Design review of an antibody Fv against ABC-three component system middle component 6

The target, a Brevibacillus protein or possibly one domain of it, has this sequence: MKLTPNKHFNVQKSLLVKTTFLINILVSEPYVKFDELYRRYIAKDSGNDFKSFILALDLLFVLGKIRYFKDNDTIGLIINETK

The starting Fv has these sequences: VH: QVQLQESGPGLVAPSQSLSITCTVSGFSLTRYGVNWVRQPPGKGLEWLGMIRWNGITAYNSALKSRLSISKDNSKSQVFLKMNSLHTDDTARYYCARQSSSGIYYWGQGTTVTVSS VL: DIVLTQSPASLSASVGETVTITCRASGNIENELAWYQQKQGKSPQLLVYYAKFLADGVPSRFSGSGSGTQYSLKINSLQPDDFGSYYCQHTDLPKTFGGGTKLEIK

Here is the predicted structure of the unmutated complex.
């Protein structure tokens, strides 16, 4: 099947790539300071910005994969027990 | 107040095994991994391996057959074992905490001399 | 495994000078590179992570740059405290260190 690029396809692909980048970091280091995670994110791709970072984090939050720790401004990976 | 401290045997004979304990405080081993790094006298740094927060290990490819890293989360201890020692395994051995900003927190290191 | 080639192996410079140390990777490491300083008899200290971000407490006269296979550490206005050894490190698994660069006072 031919792949035809368009606005909506490119946005979905970009968000999935960005989310995958963040989850790979968190699987390796499950507790990461917010600013450190953002710095790695912004440096990964020149098209990465704060808005897209928050969208990627929101997706991970809705999927129940991350939590925010206010005391030390940290993003934590939620480790679910297998059901 | 993150601290790591290595404790090792000092002197070990060739062909024997090395065991070093890293005792950590100020963080949980269920949240952070630990690296092992050595430095022979007058030489550069060599990464030996690590154990992740979830217990998964990774090793230096050249040393993998001789290395074993384990931990006890409840005791806040990480263990390095190296078998079949040679005199060129003489080095200062460090443990250091893994984080997303690299390896910021290091122990002081412990010197191990392998001598007949 | 990624091999890191640092250059130069040693370097003499005077206080106030600017120096650049390079680190070349055997393959694309996508900014998974850190820089460390080690003073004689001390543990290594992190200077730069993810190729370009300064670690906490590191003066702004240090800077990291590069991408792909080519990376550099620049030290502006050398201070007496900057003399020692410098190492780059590939931070993905398996991790590797460069061979080091000894920076000596002229």
């Amino acid at each position: 099947m031919k792949l035809t690029p368009n606005k909506h396809f490119n946005v979905q692909k970009s968000l999935l790539v960005k989310t995958t980048f963040l989850i790979n970091i968190l699987v390796s280091e499950p507790y990461v300071k917010f600013d450190e995670l953002y710095r790695r994110y912004i440096a990964k791709d020149s098209g990465n910005d704060f808005k897209s970072f928050i969208l990627a984090l929101d997706l991970l939050f809705v999927l129940g994969k991350i939590r925010y720790f206010k005391d030390n401004d940290t993003i934590g990976l939620i480790i679910n027990e297998t059901k | 107040q993150v601290q790591l401290q290595e404790s090792g045997p000092g002197l070990v004979a060739p062909s024997q095994s090395l065991s070093i304990t890293c005792t950590v405080s100020g963080f949980s081993l269920t949240r952070y991994g630990v690296n092992w790094v050595r430095q022979p006298p007058g030489k550069g740094l060599e990464w030996l391996g690590m154990i992740r927060w979830n217990g998964i290990t990774a090793y230096n490819s050249a040393l993998k057959s001789r290395l074993s890293i384990s931990k006890d989360n409840s005791k806040s201890q990480v263990f390095l074992k190296m078998n079949s020692l040679h005199t060129d395994d003489t080095a200062r051995y460090y443990c250091a905490r893994q984080s997303s900003s690299g390896i910021y927190y290091w122990g002081q290191g412990t010197t191990v001399t392998v001598s007949s | 495994d990624i091999v890191l080639t640092q250059s130069p192996a040693s370097l003499s410079a005077s206080v106030g000078e600017t120096v650049t140390i390079t680190c070349r990777a055997s393959g694309n490491i996508e900014n998974e590179l850190a820089w460390y300083q080690q003073k004689q008899g001390k543990s290594p200290q992190l200077l730069v992570y993810y190729a370009k971000f300064l670690a906490d407490g590191v003066p702004s006269r240090f800077s990291g740059s590069g991408s792909g296979t080519q990376y550099s550490l620049k030290i502006n206005s050398l201070q007496p405290d900057d003399f020692g050894s410098y190492y780059c490190q590939h931070t993905d698994l398996p991790k590797t260190f460069g061979g080091g660069t000894k920076l000596e006072i002229k």

The site spans a target helix bearing E36, R39, R40, A43 and K44, and a neighbouring stretch from V27 to V32, with I79 alongside. The light chain (LC) covers the helix with aromatic rings and salt bridges, while the heavy chain (HC) covers the neighbouring stretch and reaches the helix through CDR-H3. Binder residues always carry HC or LC and are numbered sequentially along each chain, not by an antibody scheme. None of these binders has been made or assayed, so every structure and outcome is a prediction. Each variant is compared with its parent, the best design up to that point.

The first variant combines HC R31->F and HC Q98->K, replacing residues that rest against target Y31 and E29, respectively. The predicted outcome for target engagement is a large loss. No reliable pose emerges, so the cause is unclear, but offering E29 a lysine is not enough to make this pair work.

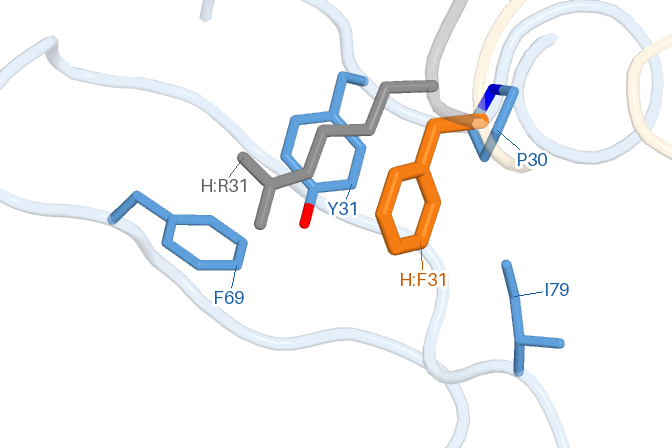
HC R31->F near target P30, Y31 and I79, with the old side chain gray, the new one orange and target residues blue. Here and below, any dashes link polar atoms that lie close in one sampled model; only those that persist from model to model count as bonds in the text.

HC R31->N comes next, with LC F53->Y. The arginine contacts target Y31, and the phenylalanine lies on target R39 and A43. The edits leave a much weaker predicted binder whose placement is uncertain. Both variants so far remove HC R31, which may matter, but neither isolates it.

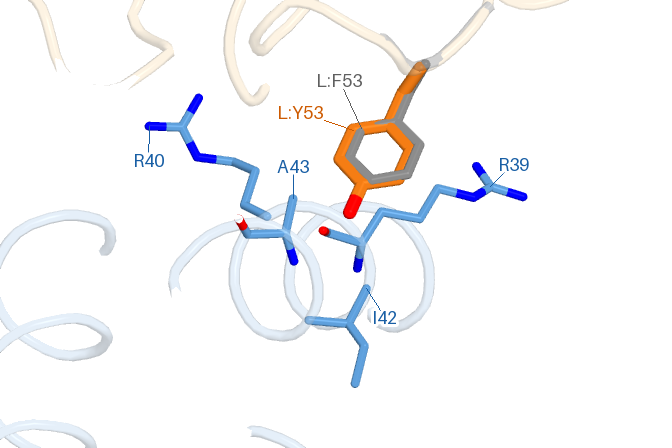
LC F53->Y, overlaid on the parent's pose, near target R39, R40 and A43.

HC S99->I changes a CDR-H3 serine that only grazes target E29. Predicted affinity is lower than the parent's, and the starting design stays. There is no dependable pose to inspect, though a side chain that branches close to the backbone may distort the loop.

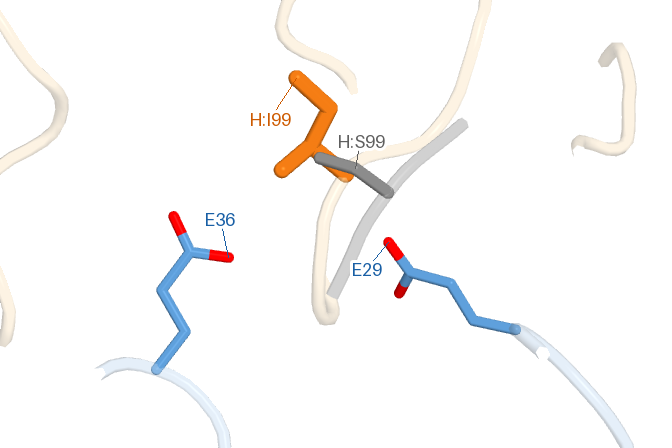
HC S99->I near target E29 and E36.

LC Y49->W and LC Y50->F alter adjacent tyrosines. The first, a framework residue, hydrogen-bonds to target R39, and the second, in CDR-L2, sits on target R40 and A43. Modelled association is favored over the parent's, and both edits carry forward. LC W49 lies against target E36 and R39, while LC F50 keeps the old contacts. HC S100 gains contact with target E29 but loses its hydrogen bond to E36. The long side chains of this helix may suit broad, nonpolar ring faces, although neither edit can be credited separately.

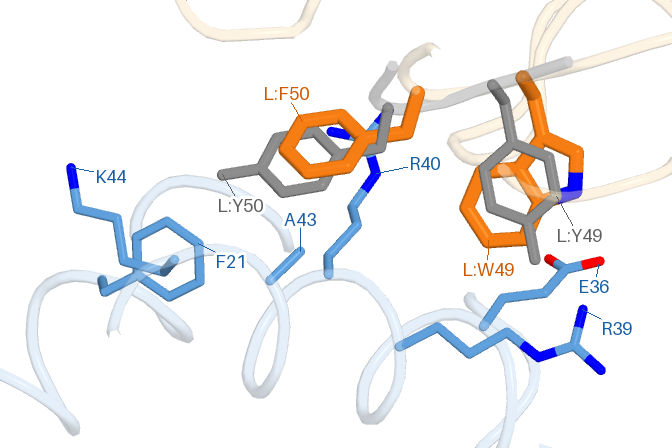
LC Y49->W and LC Y50->F near target E36, R39, R40 and A43.

HC S101->R replaces a CDR-H3 serine hydrogen-bonded to target E36, and LC W49->F shrinks the ring on target E36 and R39. Computationally, this variant binds far less favorably than the parent and has no well-defined pose. Arginine complements E36 in charge, but its length or the nearby target arginines could count against it, as could the loss of ring area.

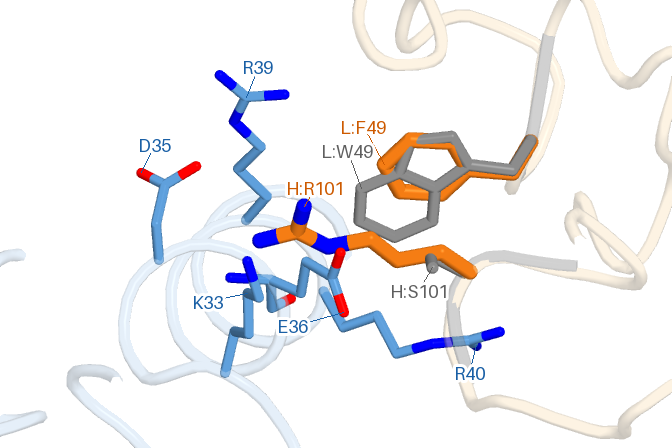
HC S101->R and LC W49->F, overlaid on the parent's pose, near target E36, R39 and R40.

LC W49->H and LC F53->S change two rings that share target R39 and also touch E36 and A43, respectively. The result is a large predicted loss of engagement. The complex cannot be placed with confidence, but smaller, more polar residues would plausibly leave the helix poorly covered.

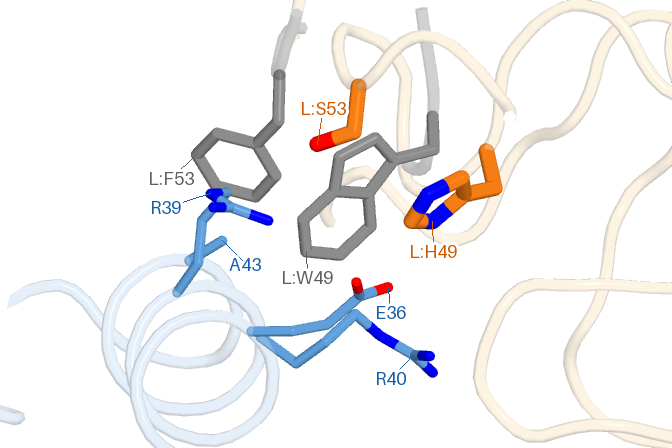
LC W49->H and LC F53->S near target E36, R39 and A43.

HC W53->Y edits the CDR-H2 tryptophan that hydrogen-bonds to the backbone of target V27 and leans on P30 and I79. It leaves an about equally good predicted binder, and the parent is retained. Tyrosine preserves those interactions and also packs against V27, suggesting that either ring with a hydrogen-bond donor can serve.

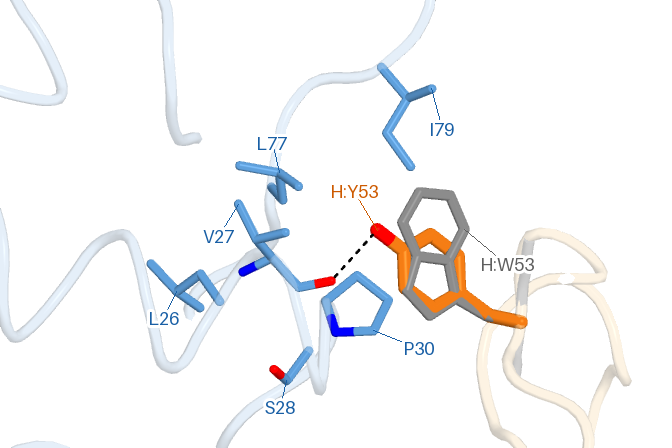
HC W53->Y near target V27, P30 and I79.

LC W49->L and LC F50->R replace the rings that together cover target E36, R39, R40 and A43. Computed affinity is far lower than the parent's, with no trustworthy pose. Lost aromatic surface and a positive charge beside target R40 are both possible causes.

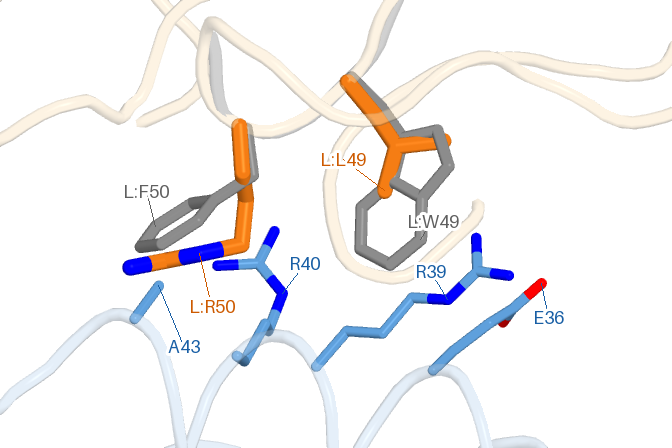
LC W49->L and LC F50->R, overlaid on the parent's pose, near target E36, R39, R40 and A43.

LC N31->L changes a CDR-L1 residue with no consistent target contact. Predicted association is favored, and this variant becomes the parent. The leucine reaches target A43, and HC S100 regains its hydrogen bond to target E36. Extending the nonpolar patch around the alanine is a likely benefit.

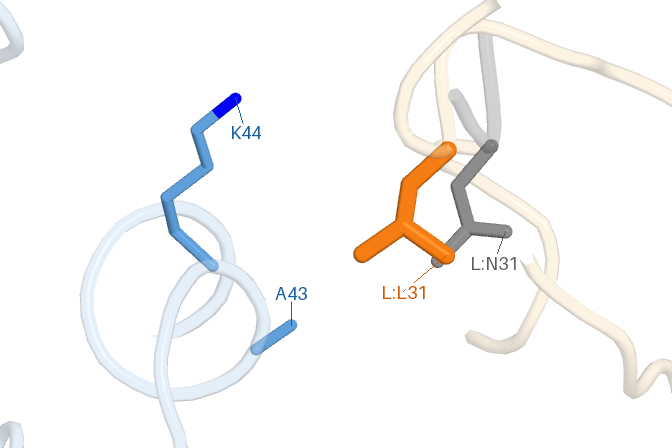
LC N31->L near target A43 and K44.

HC S101->Y replaces the serine that touches and hydrogen-bonds to target E36. In the model, it binds less favorably than the parent and is set aside. Tyrosine still touches E36 but forms no hydrogen bond, while LC W49 gains contact with target R40. In this parent, packing apparently does not repay the lost bond.

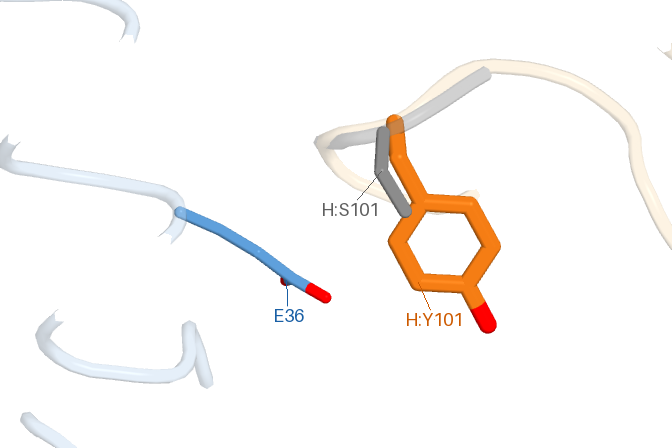
HC S101->Y beside target E36.

LC F53->S, now alone, removes the CDR-L2 ring lying on target R39 and A43. The computed outcome is a large loss of engagement. Although the pose is unresolved, this single edit suggests that the position needs nonpolar bulk, and it could explain much of the earlier loss with LC W49->H.

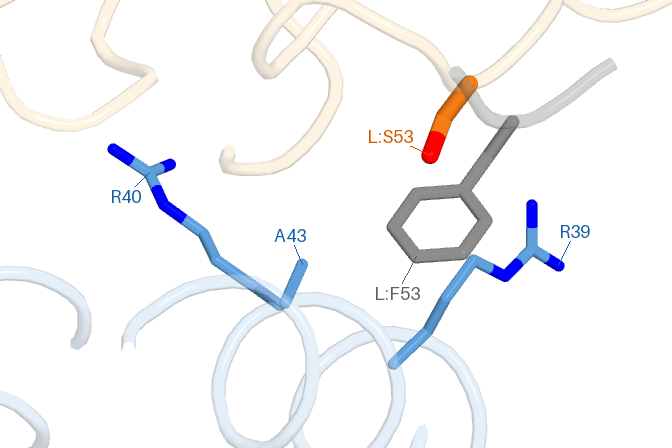
LC F53->S near target R39, R40 and A43.

HC Y32->R and LC F53->L replace a CDR-H1 ring on target Y31 and the ring on target R39 and A43. They leave a stronger predicted binder, which becomes the parent. HC R32 keeps contact with Y31 and adds a hydrogen bond to its backbone. LC L53 keeps the phenylalanine's contacts, so aromaticity seems dispensable there.

The surrounding interface shifts too. LC W49 reaches target R40, LC F50 reaches target K44, and the LC L54 backbone hydrogen-bonds to target R39. Hydrogen bonds from HC R31 to target Y31 and from HC S101 to target E36 disappear, as does the contact of LC L31 with target A43. The gain cannot be assigned to either edit alone.

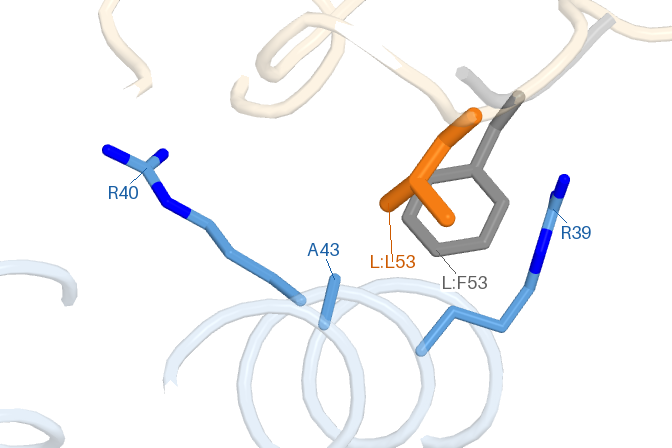
LC F53->L near target R39, R40 and A43.

HC S99->I returns with LC F50->L. The serine just brushes target E29, whereas the phenylalanine now touches target F21, R40, A43 and K44. Expected affinity is far lower than the parent's, and no convincing pose forms. Losing so well-connected a ring probably hurts, but the isoleucine, already unfavorable alone, may share the blame.

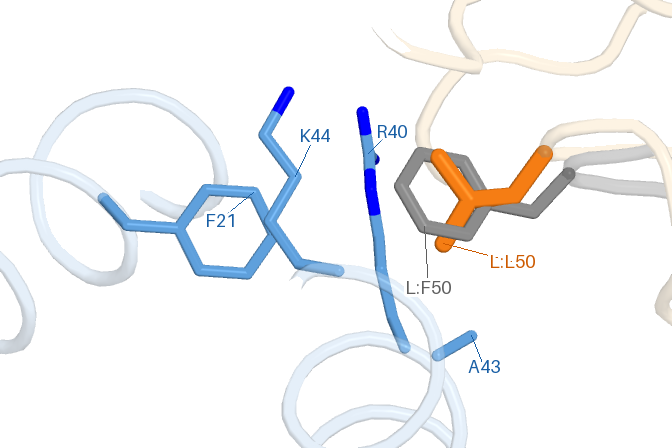
LC F50->L near target F21, R40, A43 and K44.

HC R32->I and HC S99->G replace the arginine bonded to the target Y31 backbone and the serine at the edge of target E29. Modelled association is strongly disfavored relative to the parent's. The isoleucine finds no lasting contact, and the glycine remains marginal. HC W53 loses its hydrogen bond to target V27, and HC S100 loses both its contact with target E29 and its backbone bond to R40. Removing an anchor while making CDR-H3 more flexible may loosen the heavy chain's hold.

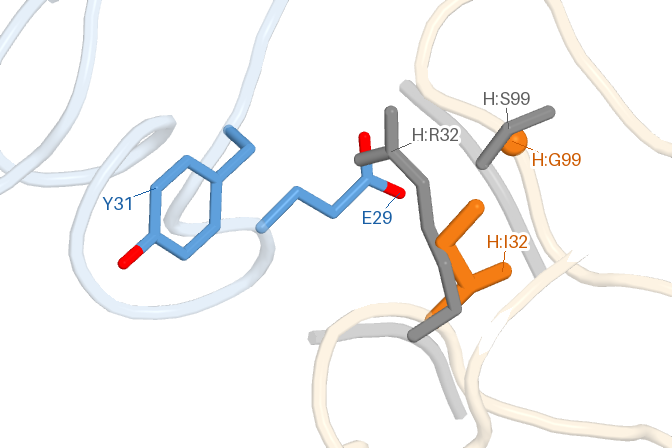
HC R32->I and HC S99->G near target E29 and Y31.

HC S99->M and HC S101->Y change serines that, in this parent, only skim target E29 and E36, respectively. Computationally, the variant binds more favorably, and both edits carry forward. HC Y101 packs against E36 and HC R52 gains contact with target S28, while the methionine scarcely meets E29.

HC S101->Y is a loss in the earlier parent, but here the serine has no hydrogen bond left to give up, which may explain the difference. Methionine, unbranched unlike isoleucine, might also help shape the loop, though its contacts show no clear benefit.

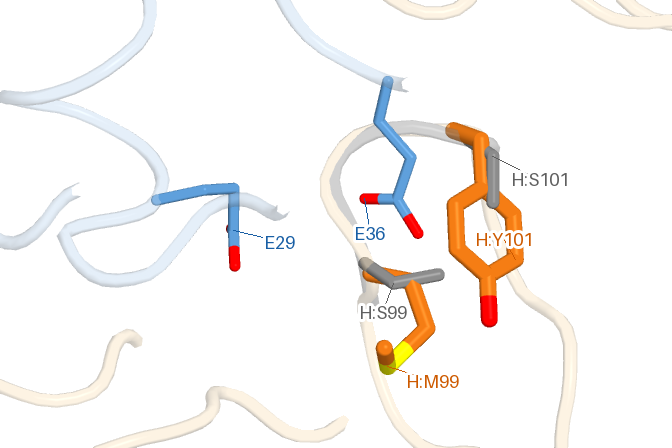
HC S99->M and HC S101->Y near target E29 and E36.

LC F50->K and LC L54->V edit the ring among target F21, R40, A43 and K44 and the CDR-L2 residue whose backbone bonds to target R39. The predicted effect on engagement is a large loss, without a reliable pose. Lysine would trade ring packing for a positive charge beside other positive charges, making it the likelier cause, but valine is not tried alone.

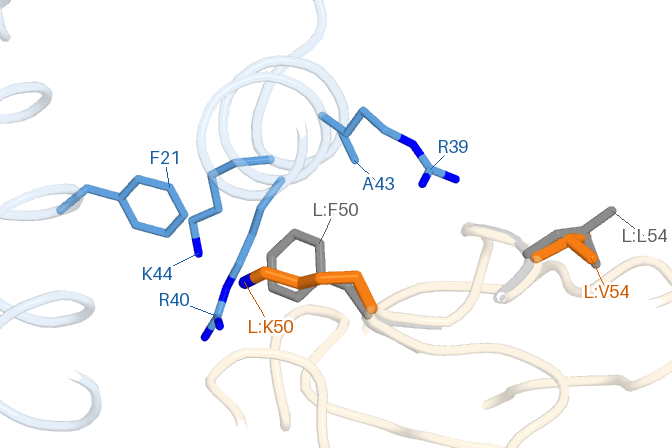
LC F50->K and LC L54->V, overlaid on the parent's pose, near target F21, R39, R40 and K44.

LC L54->E changes that same backbone partner of target R39. It leaves a binder predicted to be about as good as the parent and is not carried forward. The hydrogen bond persists, as expected of a main-chain interaction, and no salt bridge appears.

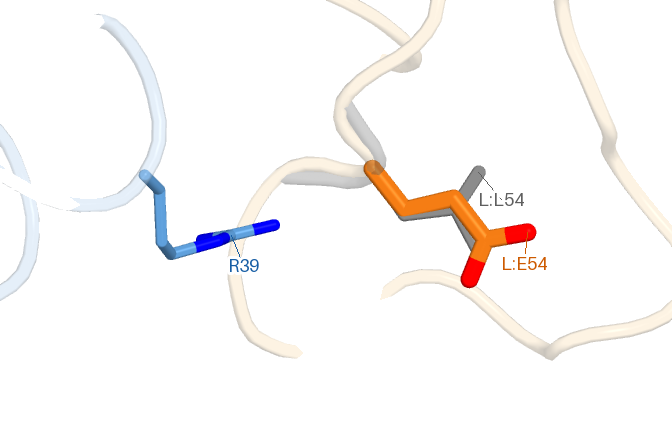
LC L54->E beside target R39.

LC E30->D shortens the CDR-L1 acid that forms a salt bridge with target K44. Predicted affinity is similar, so the parent stays. Aspartate keeps the bridge, probably because the flexible lysine accommodates either length.

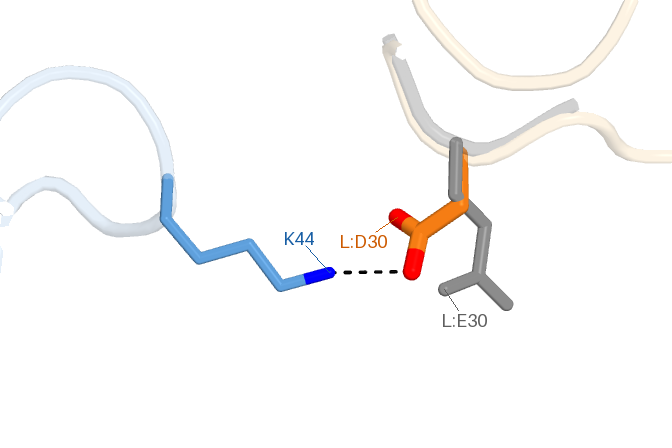
LC E30->D beside target K44.

The best design overall is the one completed by HC S99->M and HC S101->Y, which also carries HC Y32->R, LC N31->L, LC Y49->W, LC Y50->F and LC F53->L. It is predicted to bind far better than the start, and its confidently modelled interface includes a salt bridge from HC R32 to target E29.

Its sequences are: VH: QVQLQESGPGLVAPSQSLSITCTVSGFSLTRRGVNWVRQPPGKGLEWLGMIRWNGITAYNSALKSRLSISKDNSKSQVFLKMNSLHTDDTARYYCARQMSYGIYYWGQGTTVTVSS VL: DIVLTQSPASLSASVGETVTITCRASGNIELELAWYQQKQGKSPQLLVWFAKLLADGVPSRFSGSGSGTQYSLKINSLQPDDFGSYYCQHTDLPKTFGGGTKLEIK

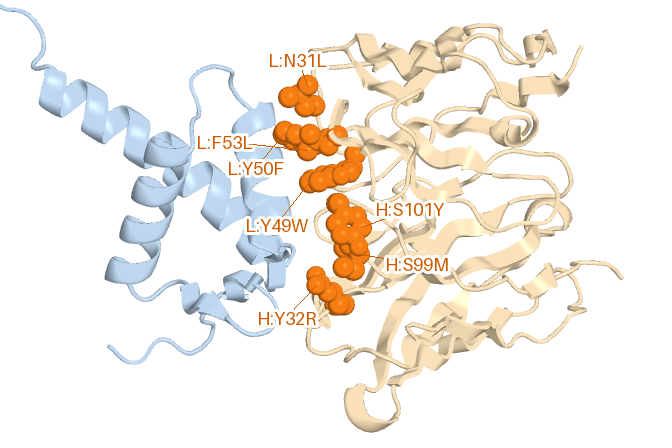
The final complex, with the target pale blue, the binder pale orange and side chains that differ from the start as orange spheres.

Along the target helix, the predictions favor nonpolar cover bordered by acids. That means tryptophan at LC 49, phenylalanine at LC 50 and leucine or phenylalanine at LC 53. Leucine is also favored at LC 31, although its direct contact does not persist. Either acid at LC 30 pairs with target K44, LC E32 pairs with target R40, and LC 54 holds target R39 through its backbone.

On the heavy-chain side, the predictions favor HC R32 against target E29 and Y31, with HC R31 retained beside it, and a hydrogen-bonding aromatic at HC 53 against target V27, P30 and I79. HC S100, never edited, bonds to target E36 and R40. HC Y101 is supported only alongside HC M99, in a parent that has already lost the serine's bond to E36.

The clearest things to avoid are serine at LC 53 and isoleucine at HC 99. Smaller residues at LC 49, loss of the LC 50 ring, positive charge at LC 50 or HC 101, and removal of either CDR-H1 arginine also accompany large predicted losses, though that evidence comes only from paired edits.